Redesigning a nanobody against a Streptosporangiaceae polyketide cyclase family protein

A glycine, with only its backbone to offer, sat in a loop of the target amid a site rich in leucine, proline and alanine. That target was a polyketide cyclase/dehydrase/lipid transport protein from Streptosporangiaceae, and the binder was a 118-residue nanobody.

Target sequence: MHFETTIDIDAPLERIWRVMTDIARWPAFMPTVTSVERLGDGPPALGGRIRIKQPGLPALLWRVTEFDEGSSFGWRSAGAGLTTVAGHTLTPRTAGASLRLTIDQSGPAAPLIGLLTKGRTTRYVRTEAESIKRRCEG

Starting binder sequence: EVQLVESGGGLVQAGGSLRLSCAASGFTVRNSIVGWYRQAPGKQRVVVASILPLDLLYYPDSVKGRFTISRDNAKNTVYLQMNSLKPEDTAVYYCAKLDIEEKFKLHWGQGTQVTVSS

The predicted pose of the binder on its target:
Amino acid sequence: MHFETTIDIDAPLERIWRVMTDIARWPAFMPTVTSVERLGDGPPALGGRIRIKQPGLPALLWRVTEFDEGSSFGWRSAGAGLTTVAGHTLTPRTAGASLRLTIDQSGPAAPLIGLLTKGRTTRYVRTEAESIKRRCEG
Amino acid sequence: EVQLVESGGGLVQAGGSLRLSCAASGFTVRNSIVGWYRQAPGKQRVVVASILPLDLLYYPDSVKGRFTISRDNAKNTVYLQMNSLKPEDTAVYYCAKLDIEEKFKLHWGQGTQVTVSS
């Protein structure tokens, strides 16, 4: 399963990047994230581990697998039957930046949950984008 | 402990029918996500039917209209009715239960062989 969405944000790219990568603050403004716990002592970039709780899901461990400062970051959560990979990409615009969020799910459990959770997954990704936009522009 | 035991496999001629059973213990099938998978020799396991809470059903196009998943909550059993069988349906068939709270773990049965002769 693959889903992506793009949203334009009218704020300096550096502000968008800071809001987006300060993951510990997400629960304060993002209704689809209940809690965030950073694990280990690695950098907030590549190799970082984060436990994230979202409504209707168990707390999941995410590892940062891609981190290109000011441009993109991605992370992966792998359970026994499902692997989820999420990407965040900023592209500069004349005024502000365009944020592209992607999510990919694979593994033997993916076909079982696709129909049940497709609407929720899509809504959560869109809400993440809108929340970042609102936080950056307000 | 979650256990699933498949039965009902065997040899059947093309065009025939077979009903597989998946007897479950350690959980109730009524409110569970259960799927039937099959694995042909040298291939990966692929889903051929799933049943979700509130009797939401899924079938891939390759079996839609021929296969029917159902459950009997009183017997805690999930069934796969397979009609109009073809030689390409030959595989080991597995029942699986999805545990979202265990990080999307799948609990598998031991499998039952279905062989469709031409």

All structures and outcomes here were computed, so each verdict came from a prediction rather than an experiment. Residues were numbered sequentially along each chain, not by an antibody scheme. Each step altered the working design, meaning the best binder predicted up to that point.

Step 1. With the change of binder Leu106 to Thr, predicted binding suffered badly. In CDR3, the third binding loop, the leucine had rested against target Pro108 and Ala109. With threonine, the model could not place the binder reliably, perhaps because a shorter, more polar side chain covered this nonpolar patch poorly. Leu106 stayed.

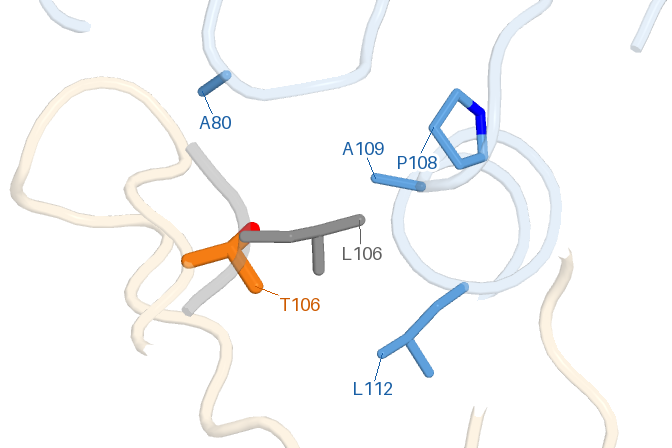
Binder Leu106 to Thr, with the old side chain in gray, the new one in orange, and target Ala80, Pro108, Ala109 and Leu112 in blue. Throughout, dashed lines are the polar contacts of just the one model drawn; the text follows the consensus of the predictions, so the two can differ.

Step 2. Per the model, changing binder Ile100 to His in CDR3 sharply lowered affinity. The isoleucine had lain against target Pro58, whereas the variant gave no dependable bound structure. A polar imidazole ring may have been a poor partner for the proline's hydrocarbon ring. The change was discarded.

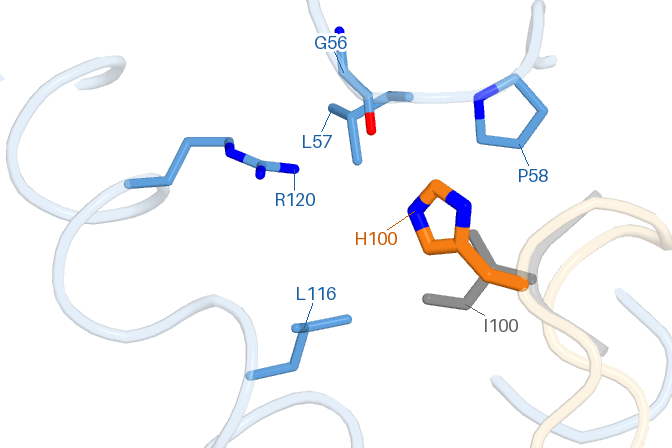
Binder Ile100 to His, shown with target Leu57, Pro58, Leu116 and Arg120.

Step 3. Following the binder changes Leu52 to Met, Glu101 to Met and Phe104 to Tyr, predicted binding was enhanced. In CDR2, Met52 kept the leucine's contact with target Leu116 and also reached Leu112. In CDR3, Glu101 had only grazed target Pro58, while Met101 settled against Leu57 and Pro58. Tyr104 retained the phenylalanine's contacts with target Leu60, Leu82 and Ile113 and its backbone hydrogen bond to Gly81, and added Pro58. Elsewhere, binder Val47 replaced Tyr37 as the hydrogen-bond partner of target Pro108, and binder Lys103 lost its backbone bond to target Ala80. Broader nonpolar contact plausibly helped, though this step could not single out any one change. All three entered the working design.

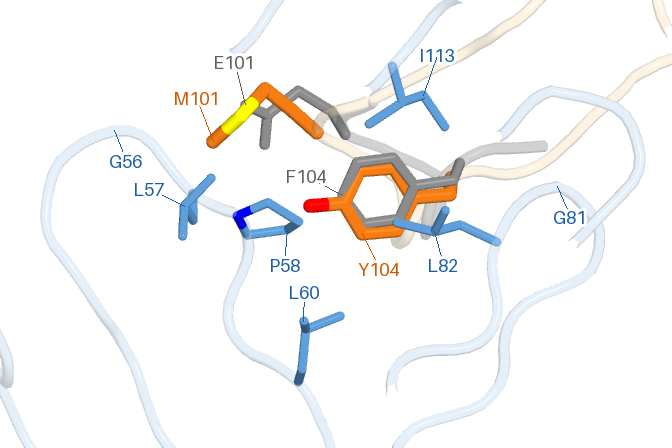
Binder Phe104 to Tyr and Glu101 to Met, shown with target Leu57, Pro58, Leu60, Gly81, Leu82 and Ile113.

Step 4. The binder was modified by changing Met101 to Val, and its computed affinity fell. Methionine had spanned target Leu57 and Pro58, but valine merely brushed Pro58. Since both side chains are nonpolar, the result suggested that reach mattered at this position. Met101 was kept.

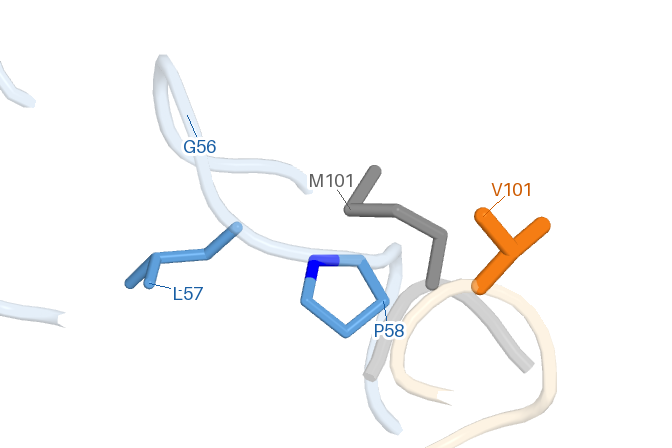
Binder Met101 to Val, beside target Gly56, Leu57 and Pro58.

Step 5. The variant changing binder Ser50 to Leu was predicted to bind far less well than the working design. This CDR2 serine had sat against target Leu112, and with leucine no trustworthy complex emerged. Pairing two leucines looks attractive on paper, but there was possibly no room for the larger side chain. Ser50 remained.

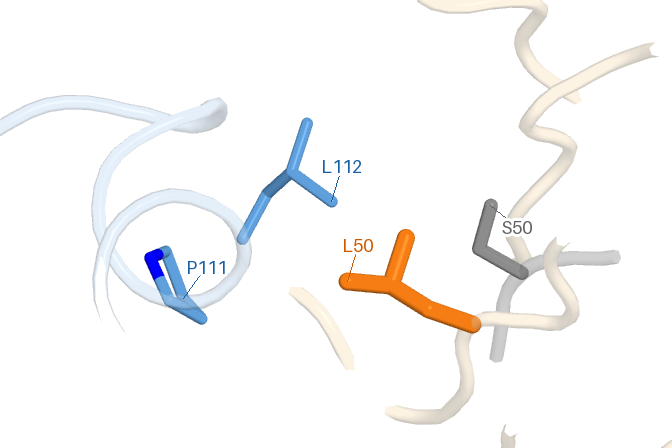
Binder Ser50 to Leu, beside target Pro111 and Leu112.

Step 6. Had the change of binder Lys103 to Trp been adopted, predicted binding would have weakened. The CDR3 lysine had leaned on target Leu60, while tryptophan lay against target Arg51 and Leu61. Binder Arg45 picked up target Pro108, but binder Met101 lost target Leu57. The bulky ring may have found its new partners at the expense of the rest of the loop.

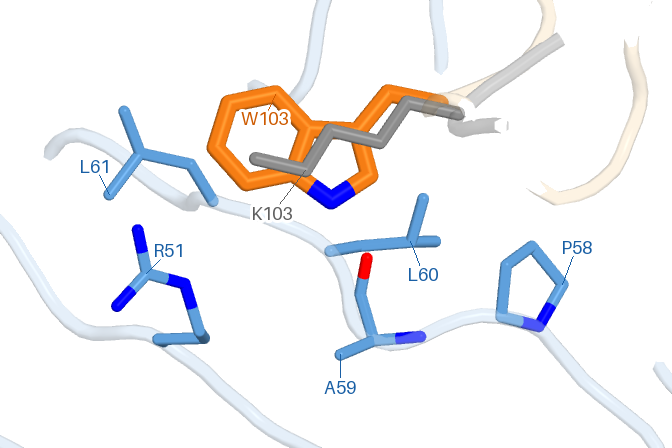
Binder Lys103 to Trp, shown with target Arg51, Pro58, Leu60 and Leu61.

Step 7. As for the combined binder changes Met52 to Val, Tyr104 to Phe and Leu106 to Val, modelled binding suffered. Val52 held target Leu116 but lost Leu112. Phe104 kept the backbone bond to target Gly81 and touched Leu57 instead of Pro58. Val106 stayed on target Pro108, trading Gly81 for Ala109, and the hydrogen bond to Pro108 passed from binder Val47 back to Tyr37. Smaller side chains may have loosened the fit, but their separate effects could not be told apart. None was kept.

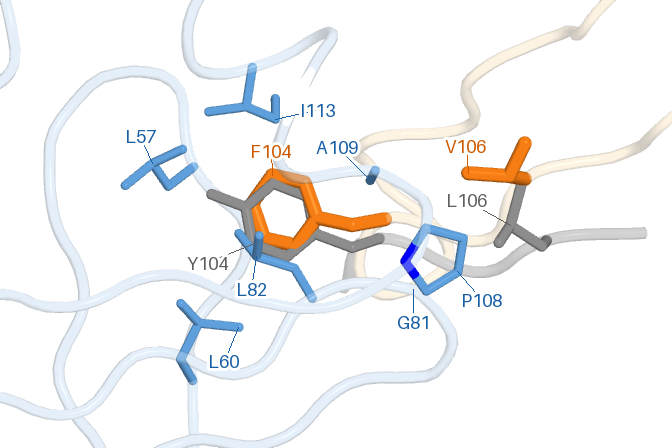
Binder Tyr104 to Phe and Leu106 to Val, among target Leu57, Leu60, Gly81, Leu82, Pro108 and Ala109.

Step 8. According to the model, changing binder Lys103 to Ile lowered affinity. Where lysine had rested on target Leu60, isoleucine only skimmed Pro58, Ala59, Leu60, Gly79 and Ala80. As with tryptophan, hydrophobic bulk seemed ill suited to this part of the loop. The working design stood.

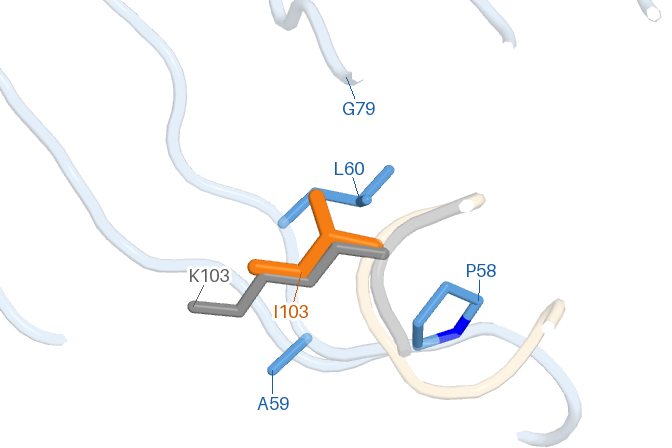
Binder Lys103 to Ile, near target Pro58, Ala59, Leu60 and Gly79.

Step 9. After binder Ile33 was changed to Val, predicted binding was essentially unaltered. The CDR1 isoleucine had been in faint contact with target Leu112 and Leu116, and valine sat more firmly on Leu116. Binder Ile100 also closed on that leucine, while binder Tyr37 and Met52 lost target Ala109 and Leu112, respectively. Gains and losses apparently balanced, and Ile33 stayed.

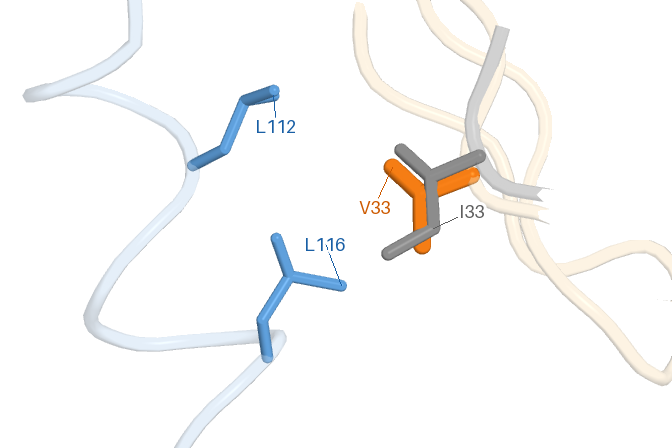
Binder Ile33 to Val, beside target Leu112 and Leu116.

Step 10. The binder next underwent the change of Ile100 to Phe, and its predicted affinity rose. Isoleucine had by now only grazed target Pro58 and Leu116, whereas phenylalanine pressed against both and reached Thr117. Binder Leu98 lost target Ala109, and binder Lys103 lost target Leu60. A large nonpolar ring probably bridged the target's loop and helix in a way that the more polar histidine, tried in an earlier design, could not. Phe100 joined the working design.

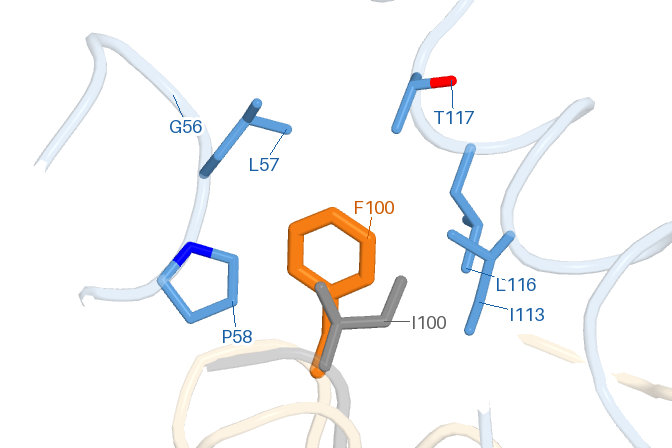
Binder Ile100 to Phe, shown with target Pro58, Ile113, Leu116 and Thr117.

Step 11. A binder combining Leu98 to Glu, Lys103 to Trp and Tyr104 to Leu was computed to bind much more weakly than the working design. Leu98 had covered target Leu112, Lys103 had lain near target Arg51, and Tyr104 had nestled among target Pro58, Leu60, Leu82 and Ile113. No reliable arrangement was found for the variant. A charge against a leucine, bulk at 103 and the loss of an aromatic ring could each have contributed. All three CDR3 changes were dropped.

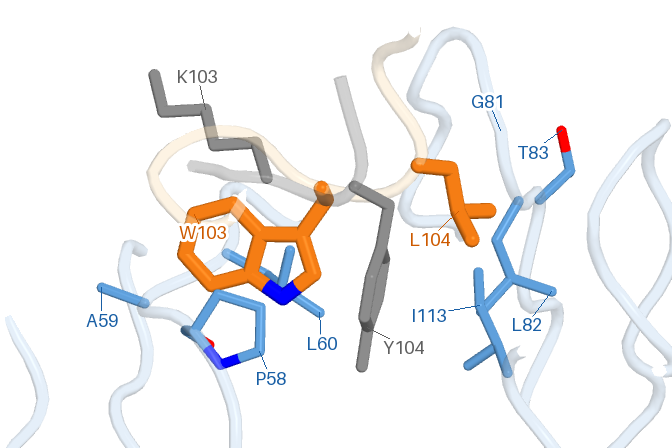
Binder Tyr104 to Leu and Lys103 to Trp, overlaid on the earlier design's pose, with target Pro58, Leu60, Gly81, Leu82 and Ile113.

Step 12. Once binder Lys103 was changed to Ala, the working design was outperformed in predicted binding. Lysine had held its positive charge close to that of target Arg51. Alanine made only glancing contact with target Pro58, Ala59, Leu60 and Gly79, and binder Leu106 lost target Pro108. Relief of repulsion was a likely benefit. Yet tryptophan and isoleucine had also removed the charge, before Phe100 arrived, so small size probably mattered too. Ala103 was carried forward.

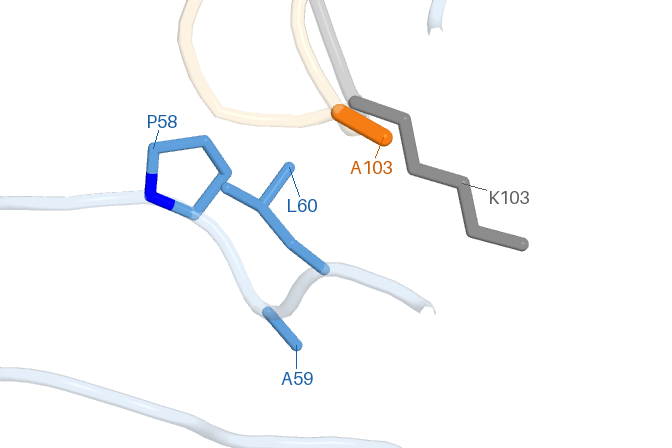
Binder Lys103 to Ala, near target Pro58, Ala59 and Leu60.

Step 13. In the case of binder Met52 to Thr, predicted binding was largely unaffected. Methionine had covered target Leu112 and Leu116, while threonine scarcely reached Leu116. New contacts from binder Leu56 to target Leu115, and from binder Leu106 to target Pro108, may have compensated. The working design kept Met52.

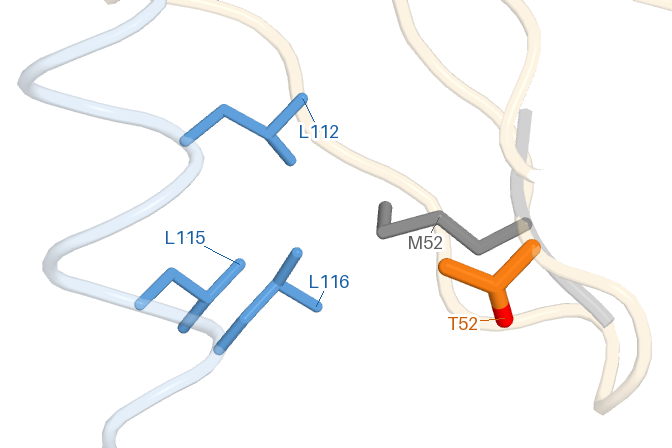
Binder Met52 to Thr, beside target Leu112, Leu115 and Leu116.

Step 14. By the model's estimate, changing binder Ile33 to Leu, Tyr104 to Ala and Leu106 to Met greatly lowered affinity. Leu33 firmed up the light contacts with target Leu112 and Leu116, although binder Met52 lost the latter. Met106 lay on target Ala80 and Gly81, as leucine had. Ala104 preserved the backbone bond to target Gly81 but gave up the ring's contacts with Pro58, Leu60, Leu82 and Ile113. That vacancy was the likeliest cause, though it was not tested alone. The set was rejected.

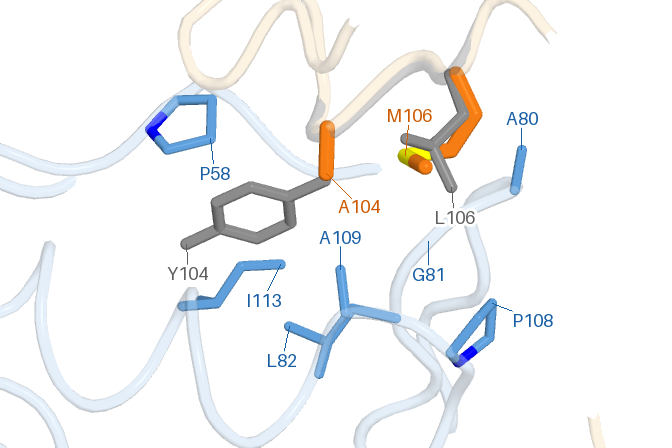
Binder Tyr104 to Ala and Leu106 to Met, among target Pro58, Ala80, Gly81, Leu82 and Ile113.

Step 15. Following the change of binder Asn31 to Thr, computed binding stayed about the same. Neither side chain made lasting contact with the target, which probably explained the indifference of this CDR1 position. Asn31 remained.

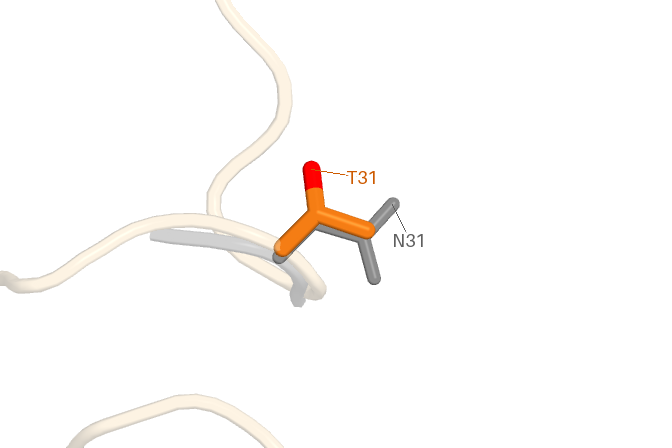
Binder Asn31 to Thr, with no target residue close enough to draw.

Step 16. The binder was altered by changing Arg30 to Ser, and its predicted affinity held roughly steady. Neither residue engaged the target consistently from this CDR1 position. Binder Leu106 regained target Pro108, but the extra contact brought no evident benefit, and Arg30 stayed.

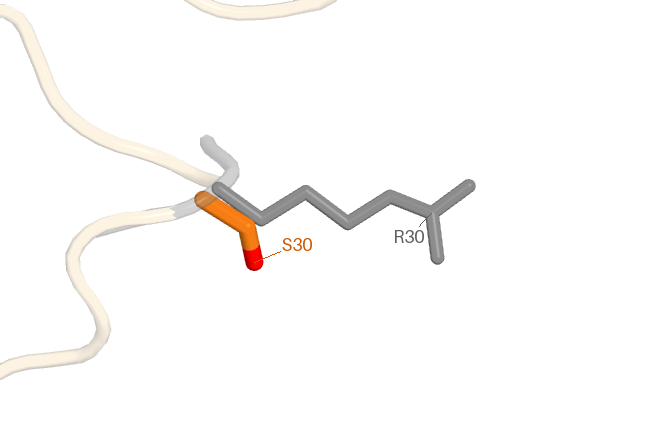
Binder Arg30 to Ser, with no target residue near enough to appear.

The best design overall was the one made in step 12, which was predicted to bind far better than the start. It carried Leu52 to Met, Ile100 to Phe, Glu101 to Met, Lys103 to Ala and Phe104 to Tyr, and its interface was modelled with confidence.

Final binder sequence: EVQLVESGGGLVQAGGSLRLSCAASGFTVRNSIVGWYRQAPGKQRVVVASIMPLDLLYYPDSVKGRFTISRDNAKNTVYLQMNSLKPEDTAVYYCAKLDFMEAYKLHWGQGTQVTVSS

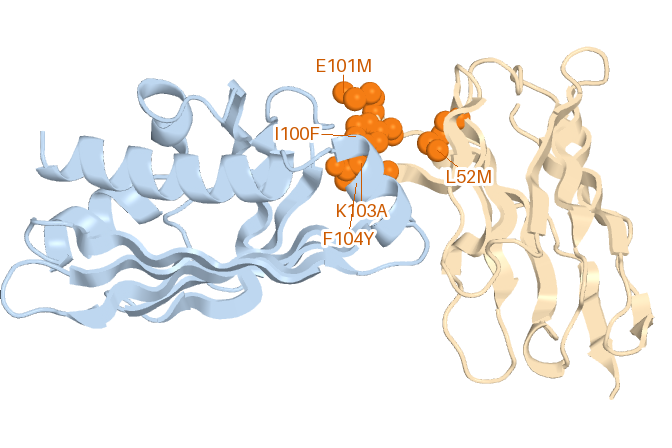
The whole final complex, with the target in pale blue, the binder in pale orange and the side chains that differ from the start as orange spheres.

For this target, the predictions favored a mostly nonpolar binding face led by CDR3. They preferred a large nonpolar ring at binder position 100, bridging target Pro58, Leu116 and Thr117, and a long, flexible methionine at 101, reaching target Leu57 and Pro58. An aromatic residue at binder position 104 appeared important for filling the space beside the backbone bond to target Gly81, although it was only ever changed alongside other positions. Small, uncharged alanine did best at binder position 103, and leucine was favored at 106.

Around that loop, binder Tyr37, Val47 and Trp108 met target Pro108, while binder Ser50, Met52, Tyr58 and Leu98 surrounded target Leu112. The predictions tolerated the single changes tried at binder positions 30, 31, 33 and 52. They argued against bulk at 50, polar replacements at 100 or 106, a short side chain at 101, positive charge or bulk at 103, and combinations that removed the ring at 104.